Side-chain changes in a nanobody against a phage portal protein

The nanobody covered a surface of strands, loops and a short helical stretch on the phage portal protein of Lysinibacillus fusiformis, where acidic side chains lay among hydrophobic ones. All structures and binding changes described here were computed by a model of the interface, and none was measured.

Target sequence, possibly a single domain: MEDILTEIQKLVLGVLNAQKLTTIAYGTVISVSPLQVQVDQKLTLKEEQLMLSRAVMDYEVEMSVNSGAKQIYKIHNGLIQGDKVTLIRNHGGRQYLIIDKEVV

Starting nanobody: QVQLQESGGGLVQAGGSLRLSCAASGTFYSINIMGWYRQAPGKEREFVATISDLGTTDYADSVKGRFTISRDNAKNTVYLQMNSLKPEDTAVYYCAVSYSWSDMRNGLARYWGQGTQVTVSS

The two are predicted to dock like this:
Amino acid sequence: MEDILTEIQKLVLGVLNAQKLTTIAYGTVISVSPLQVQVDQKLTLKEEQLMLSRAVMDYEVEMSVNSGAKQIYKIHNGLIQGDKVTLIRNHGGRQYLIIDKEVV
Amino acid sequence: QVQLQESGGGLVQAGGSLRLSCAASGTFYSINIMGWYRQAPGKEREFVATISDLGTTDYADSVKGRFTISRDNAKNTVYLQMNSLKPEDTAVYYCAVSYSWSDMRNGLARYWGQGTQVTVSS
Repeated sequence: MEDILTEIQKLVLGVLNAQKLTTIAYGTVISVSPLQVQVDQKLTLKEEQLMLSRAVMDYEVEMSVNSGAKQIYKIHNGLIQGDKVTLIRNHGGRQYLIIDKEVV
Repeated sequence: QVQLQESGGGLVQAGGSLRLSCAASGTFYSINIMGWYRQAPGKEREFVATISDLGTTDYADSVKGRFTISRDNAKNTVYLQMNSLKPEDTAVYYCAVSYSWSDMRNGLARYWGQGTQVTVSS
């Protein structure tokens, strides 16, 4: 029999993997309406599993330039098909937060 | 996730006014882009108005000058004040949320409400 320490280590790793701890994932946007992100050949995340950060949305900011008057600017960071994204999987693996995208 | 509940629909005489409300729940933060669409029987759903979290608005040409969109960020609630109503405004009005300006204009919203009926009689 393998030593008891090795068997305990295997059991602990199995339990940890089954819990789907928080981790970083990477994927590609394959559709935007509905939103779908492919993480690997066997895993495509659907719209209800995805949360978005401001880094991957369109939004407005109020800014001034060179001590000038404040103006509203539109930021066009919304996802498009083909975007490569970084995600955080929550504990349990039911939800993924898209935290950023690569600029193409 | 985000849940949208419309209210304020009903029956009104032509030339009258209604105010629609849509409360968003299921999110801690303000929603970037909220808006209204409508769908008359036998027609495609059409864009009505949109508003950003900073208050920037956009309107369909057919409602400019008659409808006013506004929002209360503390309540995550968007409003549509509809004045000078015409029988052509009769439709189911849908609240919507999007994270893209172009998606919102093109009828591609992330979350939709269940709709509220507005009927304008002659």

Numbering is sequential along each chain, not by an antibody scheme. Each round altered the best design so far and was compared with it.

Round 1 introduced D103L+L108K in the binder's CDR3. D103 had no steady contact, and L108 lay against target S33. Predicted binding became much tighter, and both changes were carried forward. K108 still touched S33, L103 reached target V32, and binder Y99 gained contacts with target L79 and the V32 backbone. Leucine plausibly suited the nonpolar valine better than aspartate had, although this round could not separate the two changes.

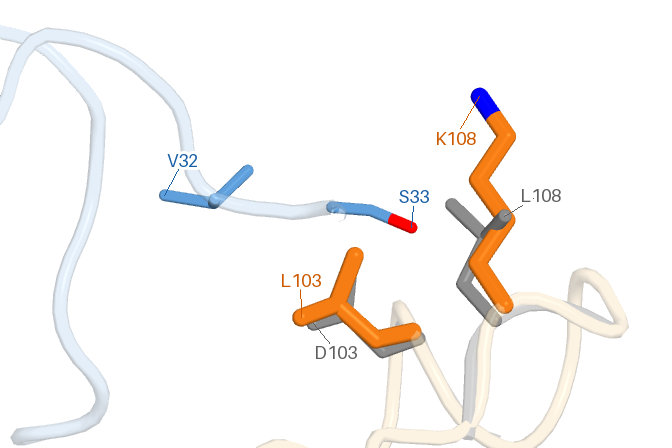
D103L+L108K beside target V32 and S33, with old side chains gray, new ones orange and target residues blue. Only one of the repeated predictions is pictured each time, with dashes for its possible hydrogen bonds; the description keeps to bonds found in a majority of the models.

Round 2 tested L103S, replacing the leucine on target V32. The variant was predicted to bind much more weakly. Serine made no steady contact, and binder Y99 lost its links to V32 and L79, suggesting that the leucine both covered hydrophobic surface and steadied the loop.

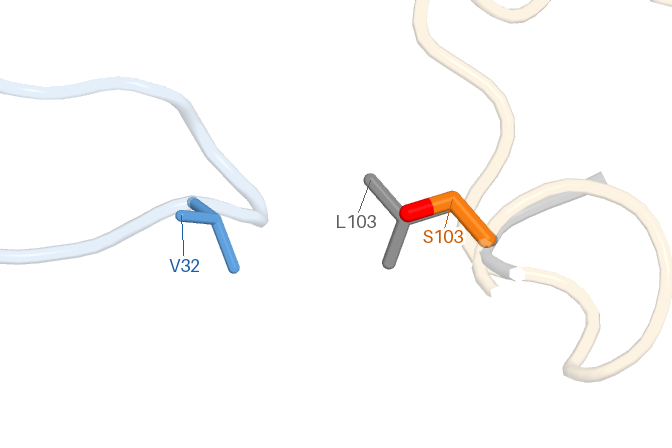
L103S near target V32.

Round 3 combined D53Y+Y99D. In CDR2, D53 formed a salt bridge with target R54, while Y99 lay among target L35, L52, M57, G78 and L79. Modelled binding weakened sharply. Y53 found no steady partner. D99 kept its backbone hydrogen bond to target D58 but, of that cluster, touched only L52 and M57. Both the broken bridge and a charge in hydrophobic surroundings may have contributed.

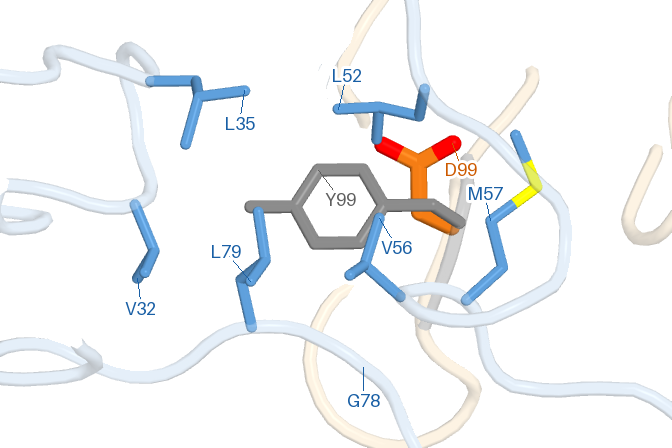
Y99D among target V32, L35, L52, M57 and L79.

In round 4, L103P+Y111L replaced the leucine on target V32 and a tyrosine that grazed target L50. Much weaker binding was predicted. L111 reached target E47, but P103 left V32, and binder R110 lost its hydrogen bond to the E47 backbone. The result fitted a need for leucine at 103, without isolating it.

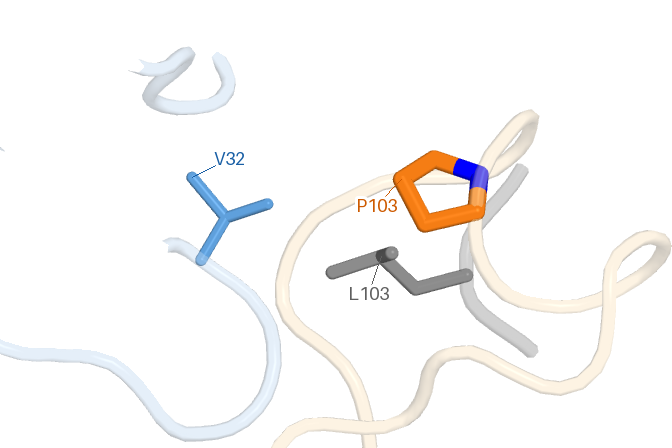
L103P near target V32.

Round 5 paired N32W+L54K. In CDR1, N32 touched target M57 and hydrogen-bonded to the D58 backbone, while L54 in CDR2 rested on target E60 and V61. The pair was predicted to bind far more weakly. W32 lost the hydrogen bond, and K54 touched only E60, forming no salt bridge. Lysine may have been a poor substitute for leucine's nonpolar contact.

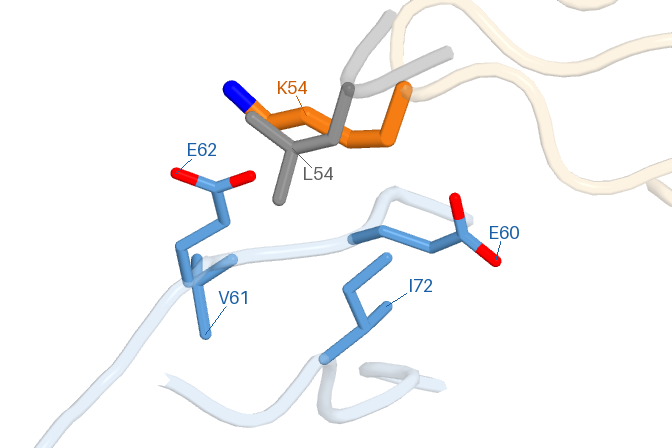
L54K beside target E60, V61, E62 and I72.

Round 6 changed the same asparagine, next to target M57 and D58, through N32P. Predicted binding stayed about the same, and the change was not kept. Proline lost the hydrogen bond but touched both M57 and target Y59, so the bond appeared dispensable or offset by the added contact.

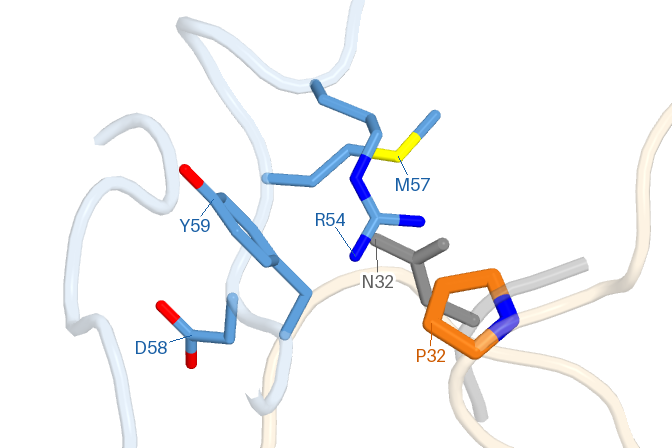
N32P beside target M57, D58 and Y59.

Round 7 made W101H+R110H in CDR3. W101 spread across target D58, Y59, E60, K74 and H76. R110 formed a salt bridge with target E47 and hydrogen bonds to the E47 and L50 backbones. The prediction was for much weaker binding, and the model could not place the nanobody reliably. Histidine probably offered too little surface at one site and too little reach and charge at the other.

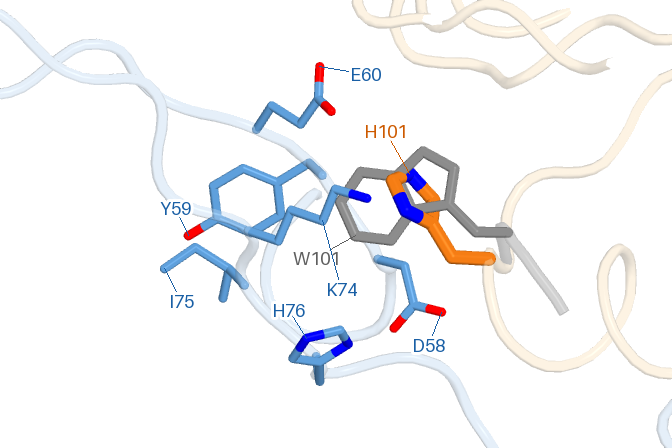
W101H with target D58, Y59, E60, K74 and H76.

Round 8 tried Y99F+R110D, altering the tyrosine bonded to the target V32 backbone and the arginine paired with target E47. Computed binding fell steeply, with no dependable binding geometry. Phenylalanine lacks the hydroxyl, and aspartate would be expected to repel E47, but their shares of the loss were unknown.

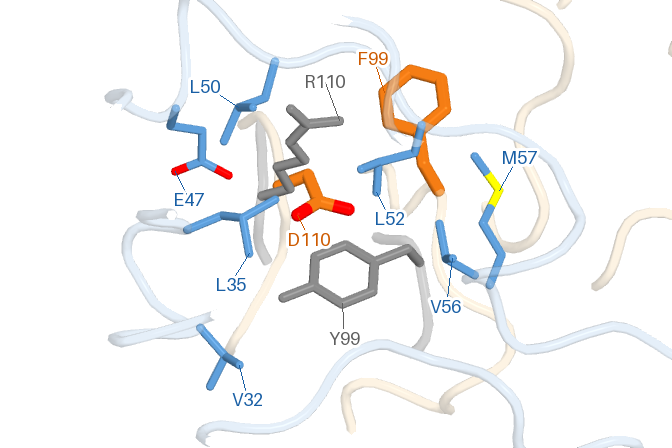
Y99F+R110D laid onto the earlier design's pose, near target V32, L35, E47 and L52.

Round 9 examined R110Y alone, at the arginine holding target E47 and L50. This design was predicted to bind more weakly. Tyrosine touched target L35, E47 and L52 and kept the L50 hydrogen bond, but the salt bridge disappeared, as did binder L103's contact with target V32. Added hydrophobic contact apparently could not replace the charge pair.

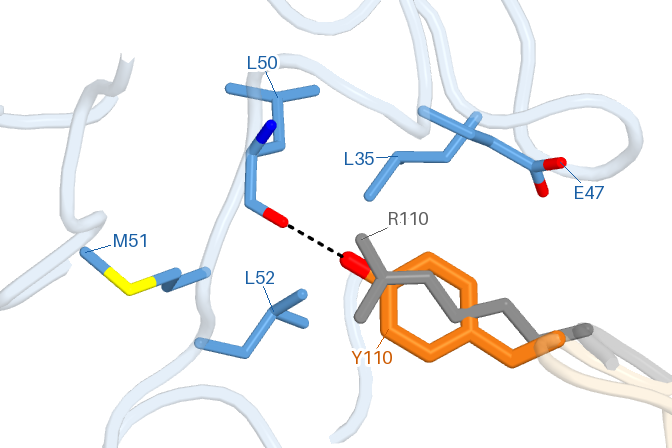
R110Y beside target L35, E47, L50 and L52.

In round 10, W101Y replaced the tryptophan spanning target D58 to E60, K74 and H76. Weaker binding was predicted. Tyrosine retained D58, Y59 and K74 and hydrogen-bonded to the E60 backbone, but no longer reached H76. This broad patch seemed to prefer the larger ring system.

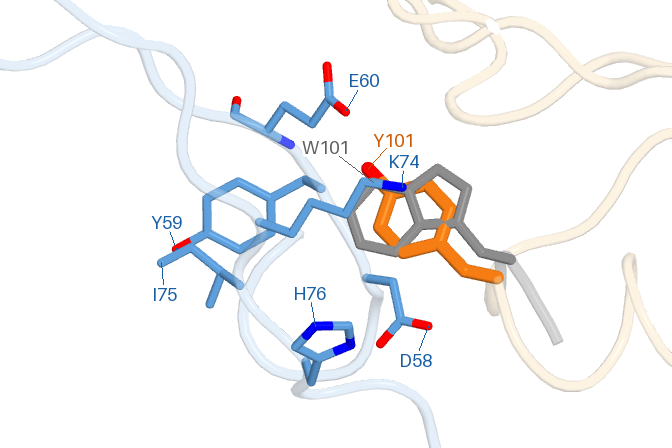
W101Y with target D58, Y59, E60, K74 and H76.

Round 11 applied D53S+R110I to the residues forming salt bridges with target R54 and E47, respectively. The variant was predicted to bind far more weakly, and its position on the target was uncertain. Neither new side chain could form a charge pair, which may explain the loss.

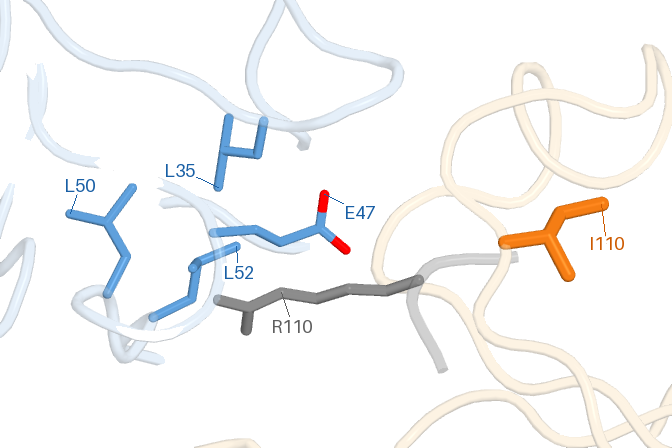
R110I near target L35, E47, L50 and L52.

Round 12 joined N32I+R110Y, at the asparagine bonded to target D58 and the arginine bonded to target E47 and L50. Modelled binding weakened. I32 touched target M57 and Y59, as proline had, while Y110 touched L35 and E47 without hydrogen bonds. The outcome resembled that of R110Y alone, pointing to the missing arginine as the likelier cause.

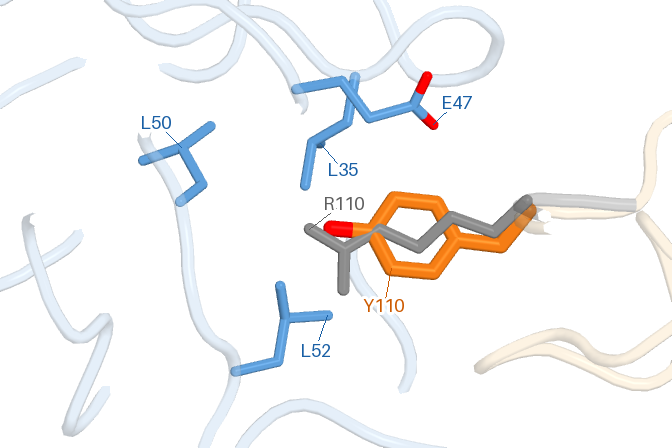
R110Y near target L35, E47, L50 and L52.

Round 13 tested Y29F, at a CDR1 tyrosine with no steady target contact. The design was predicted to bind more tightly and became the best design so far. F29 made no steady contact either, so local contacts did not explain the gain. Elsewhere, binder D53 reached target Y59, L54 formed a backbone hydrogen bond to E60, and W101 reached I75, perhaps reflecting a small shift in seating.

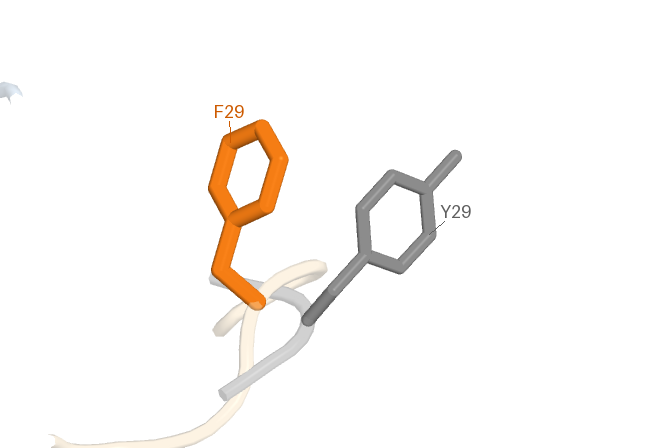
Y29F, with no target residue close enough to be drawn.

Round 14 introduced D53N+T56S in CDR2. D53 paired with target R54, touched Y59 and bonded to the E60 backbone, close to that residue's negative charge. T56 also hydrogen-bonded to E60. Tighter binding was predicted, and both changes were retained. N53 gave up the salt bridge, but both new residues kept their E60 hydrogen bonds, and binder T27 and F29 now touched target M51 and S53. Relief of repulsion from E60 may have outweighed the lost bridge, though neither change was tested alone.

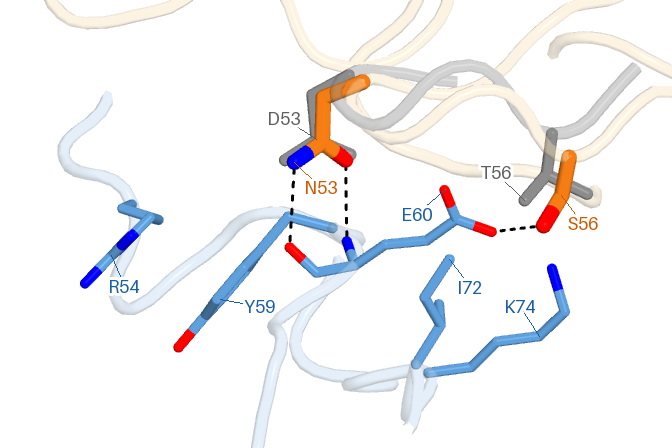
D53N+T56S near target R54, Y59 and E60.

Round 15 combined I33R+R110S. I33 in CDR1 only brushed target D58, and R110 still held target E47 and L50. Predicted binding dropped greatly, and no reliable complex emerged. Serine could not supply arginine's reach or charge, a likely contributor, while the effect of R33 remained unresolved.

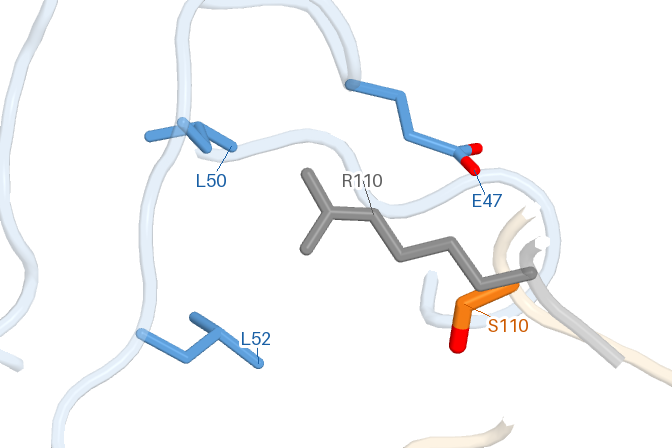
R110S near target E47, L50 and L52.

In round 16, L54Y+L103V replaced one leucine lying along target E60, V61, E62 and I72 and another on target V32. The pair was predicted to bind much more weakly, with placement too uncertain to assign contacts. Tyrosine may have been too bulky, or valine too short.

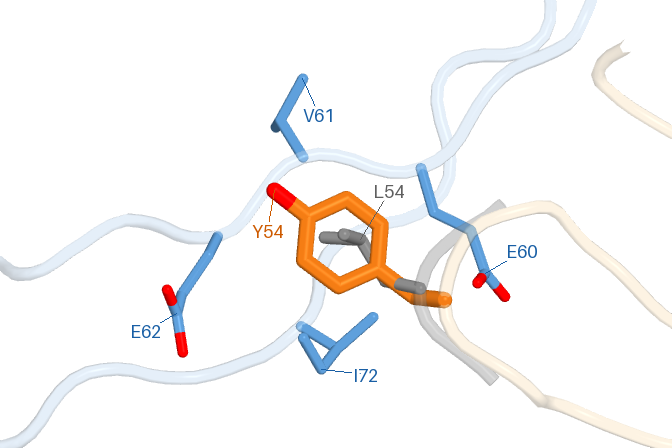
L54Y beside target E60, V61, E62 and I72.

Round 17 made T27L+W101T. T27 touched target M51, and W101 covered target D58, Y59, K74, I75 and H76. A large weakening of binding was computed. L27 kept M51, whereas T101 retained only the backbone hydrogen bond to D58. Loss of the aromatic surface was the more plausible cause.

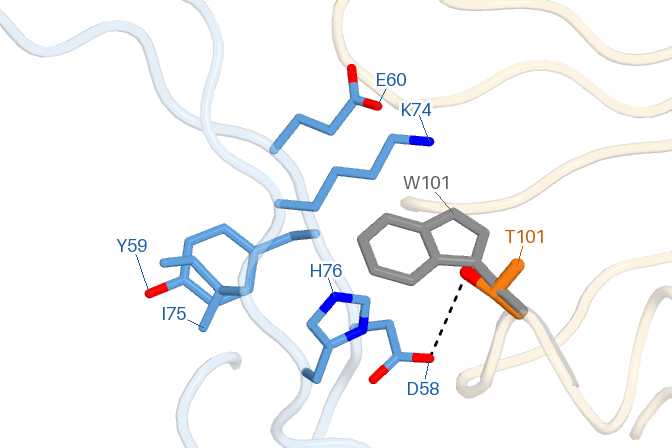
W101T with target D58, Y59, K74, I75 and H76.

Round 18 applied W101K+R110I to the tryptophan on that patch and the arginine at target E47. Far weaker binding was predicted, and the model settled on no trustworthy arrangement. A lysine near target D58 apparently could not make up for removing both the ring and the salt bridge.

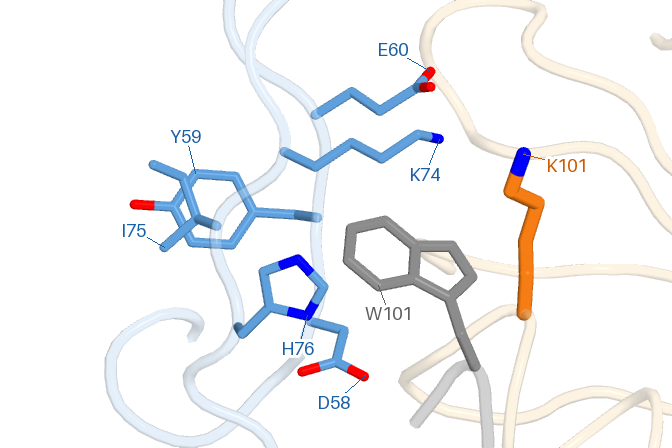
W101K laid onto the earlier design's pose, near target D58, Y59, K74 and H76.

Round 19 tested L54V, at the leucine along target E60, V61, E62 and I72. It was predicted to bind more weakly. Valine kept E60 and I72 but lost V61, E62 and the backbone hydrogen bond to E60, suggesting that it was too short to span the site.

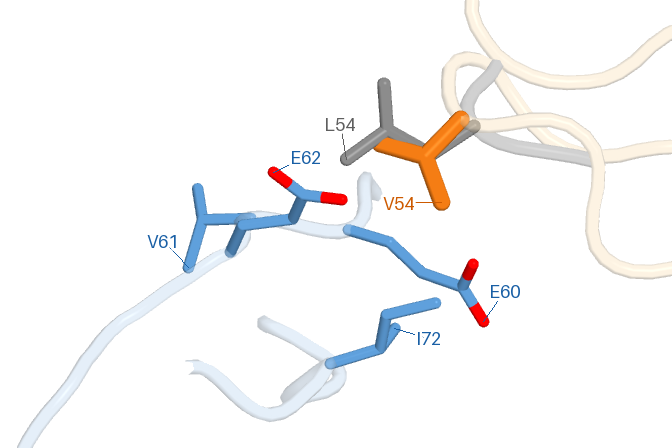
L54V beside target E60, V61, E62 and I72.

The best design overall came from round 14 and carried Y29F+D53N+T56S+D103L+L108K. It had a confidently modelled interface and was predicted to bind much more tightly than the starting nanobody.

Final nanobody: QVQLQESGGGLVQAGGSLRLSCAASGTFFSINIMGWYRQAPGKEREFVATISNLGSTDYADSVKGRFTISRDNAKNTVYLQMNSLKPEDTAVYYCAVSYSWSLMRNGKARYWGQGTQVTVSS

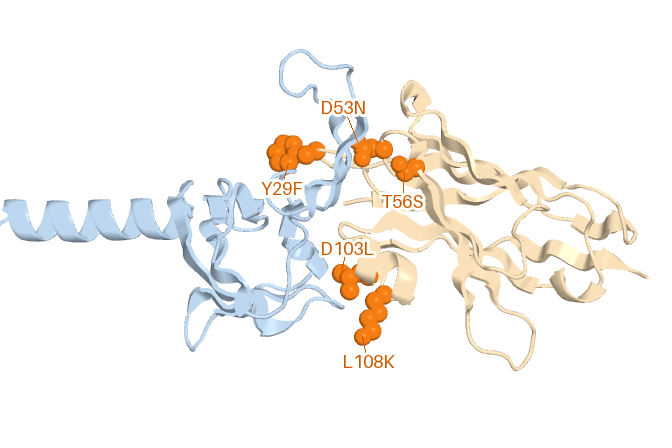
The final complex, with the target pale blue, the binder pale orange and side chains that differ from the start as orange spheres.

For this target, the predictions favored an interface carried largely by CDR3: tryptophan at 101 across target Y59 and K74 to H76, arginine at 110 against target E47, and leucine at 103 on target V32. Tyrosine at 99 filled the hydrophobic cluster around target L52 and M57, though it was never changed alone. In CDR2, they favored leucine at 54 and, as a pair, neutral hydrogen-bonding residues at 53 and 56 beside target E60. In CDR1, phenylalanine was preferred to tyrosine at 29, while position 32 tolerated proline. They disfavored shrinking the side chains at 54, 101 or 103 and removing the positive charge at 110.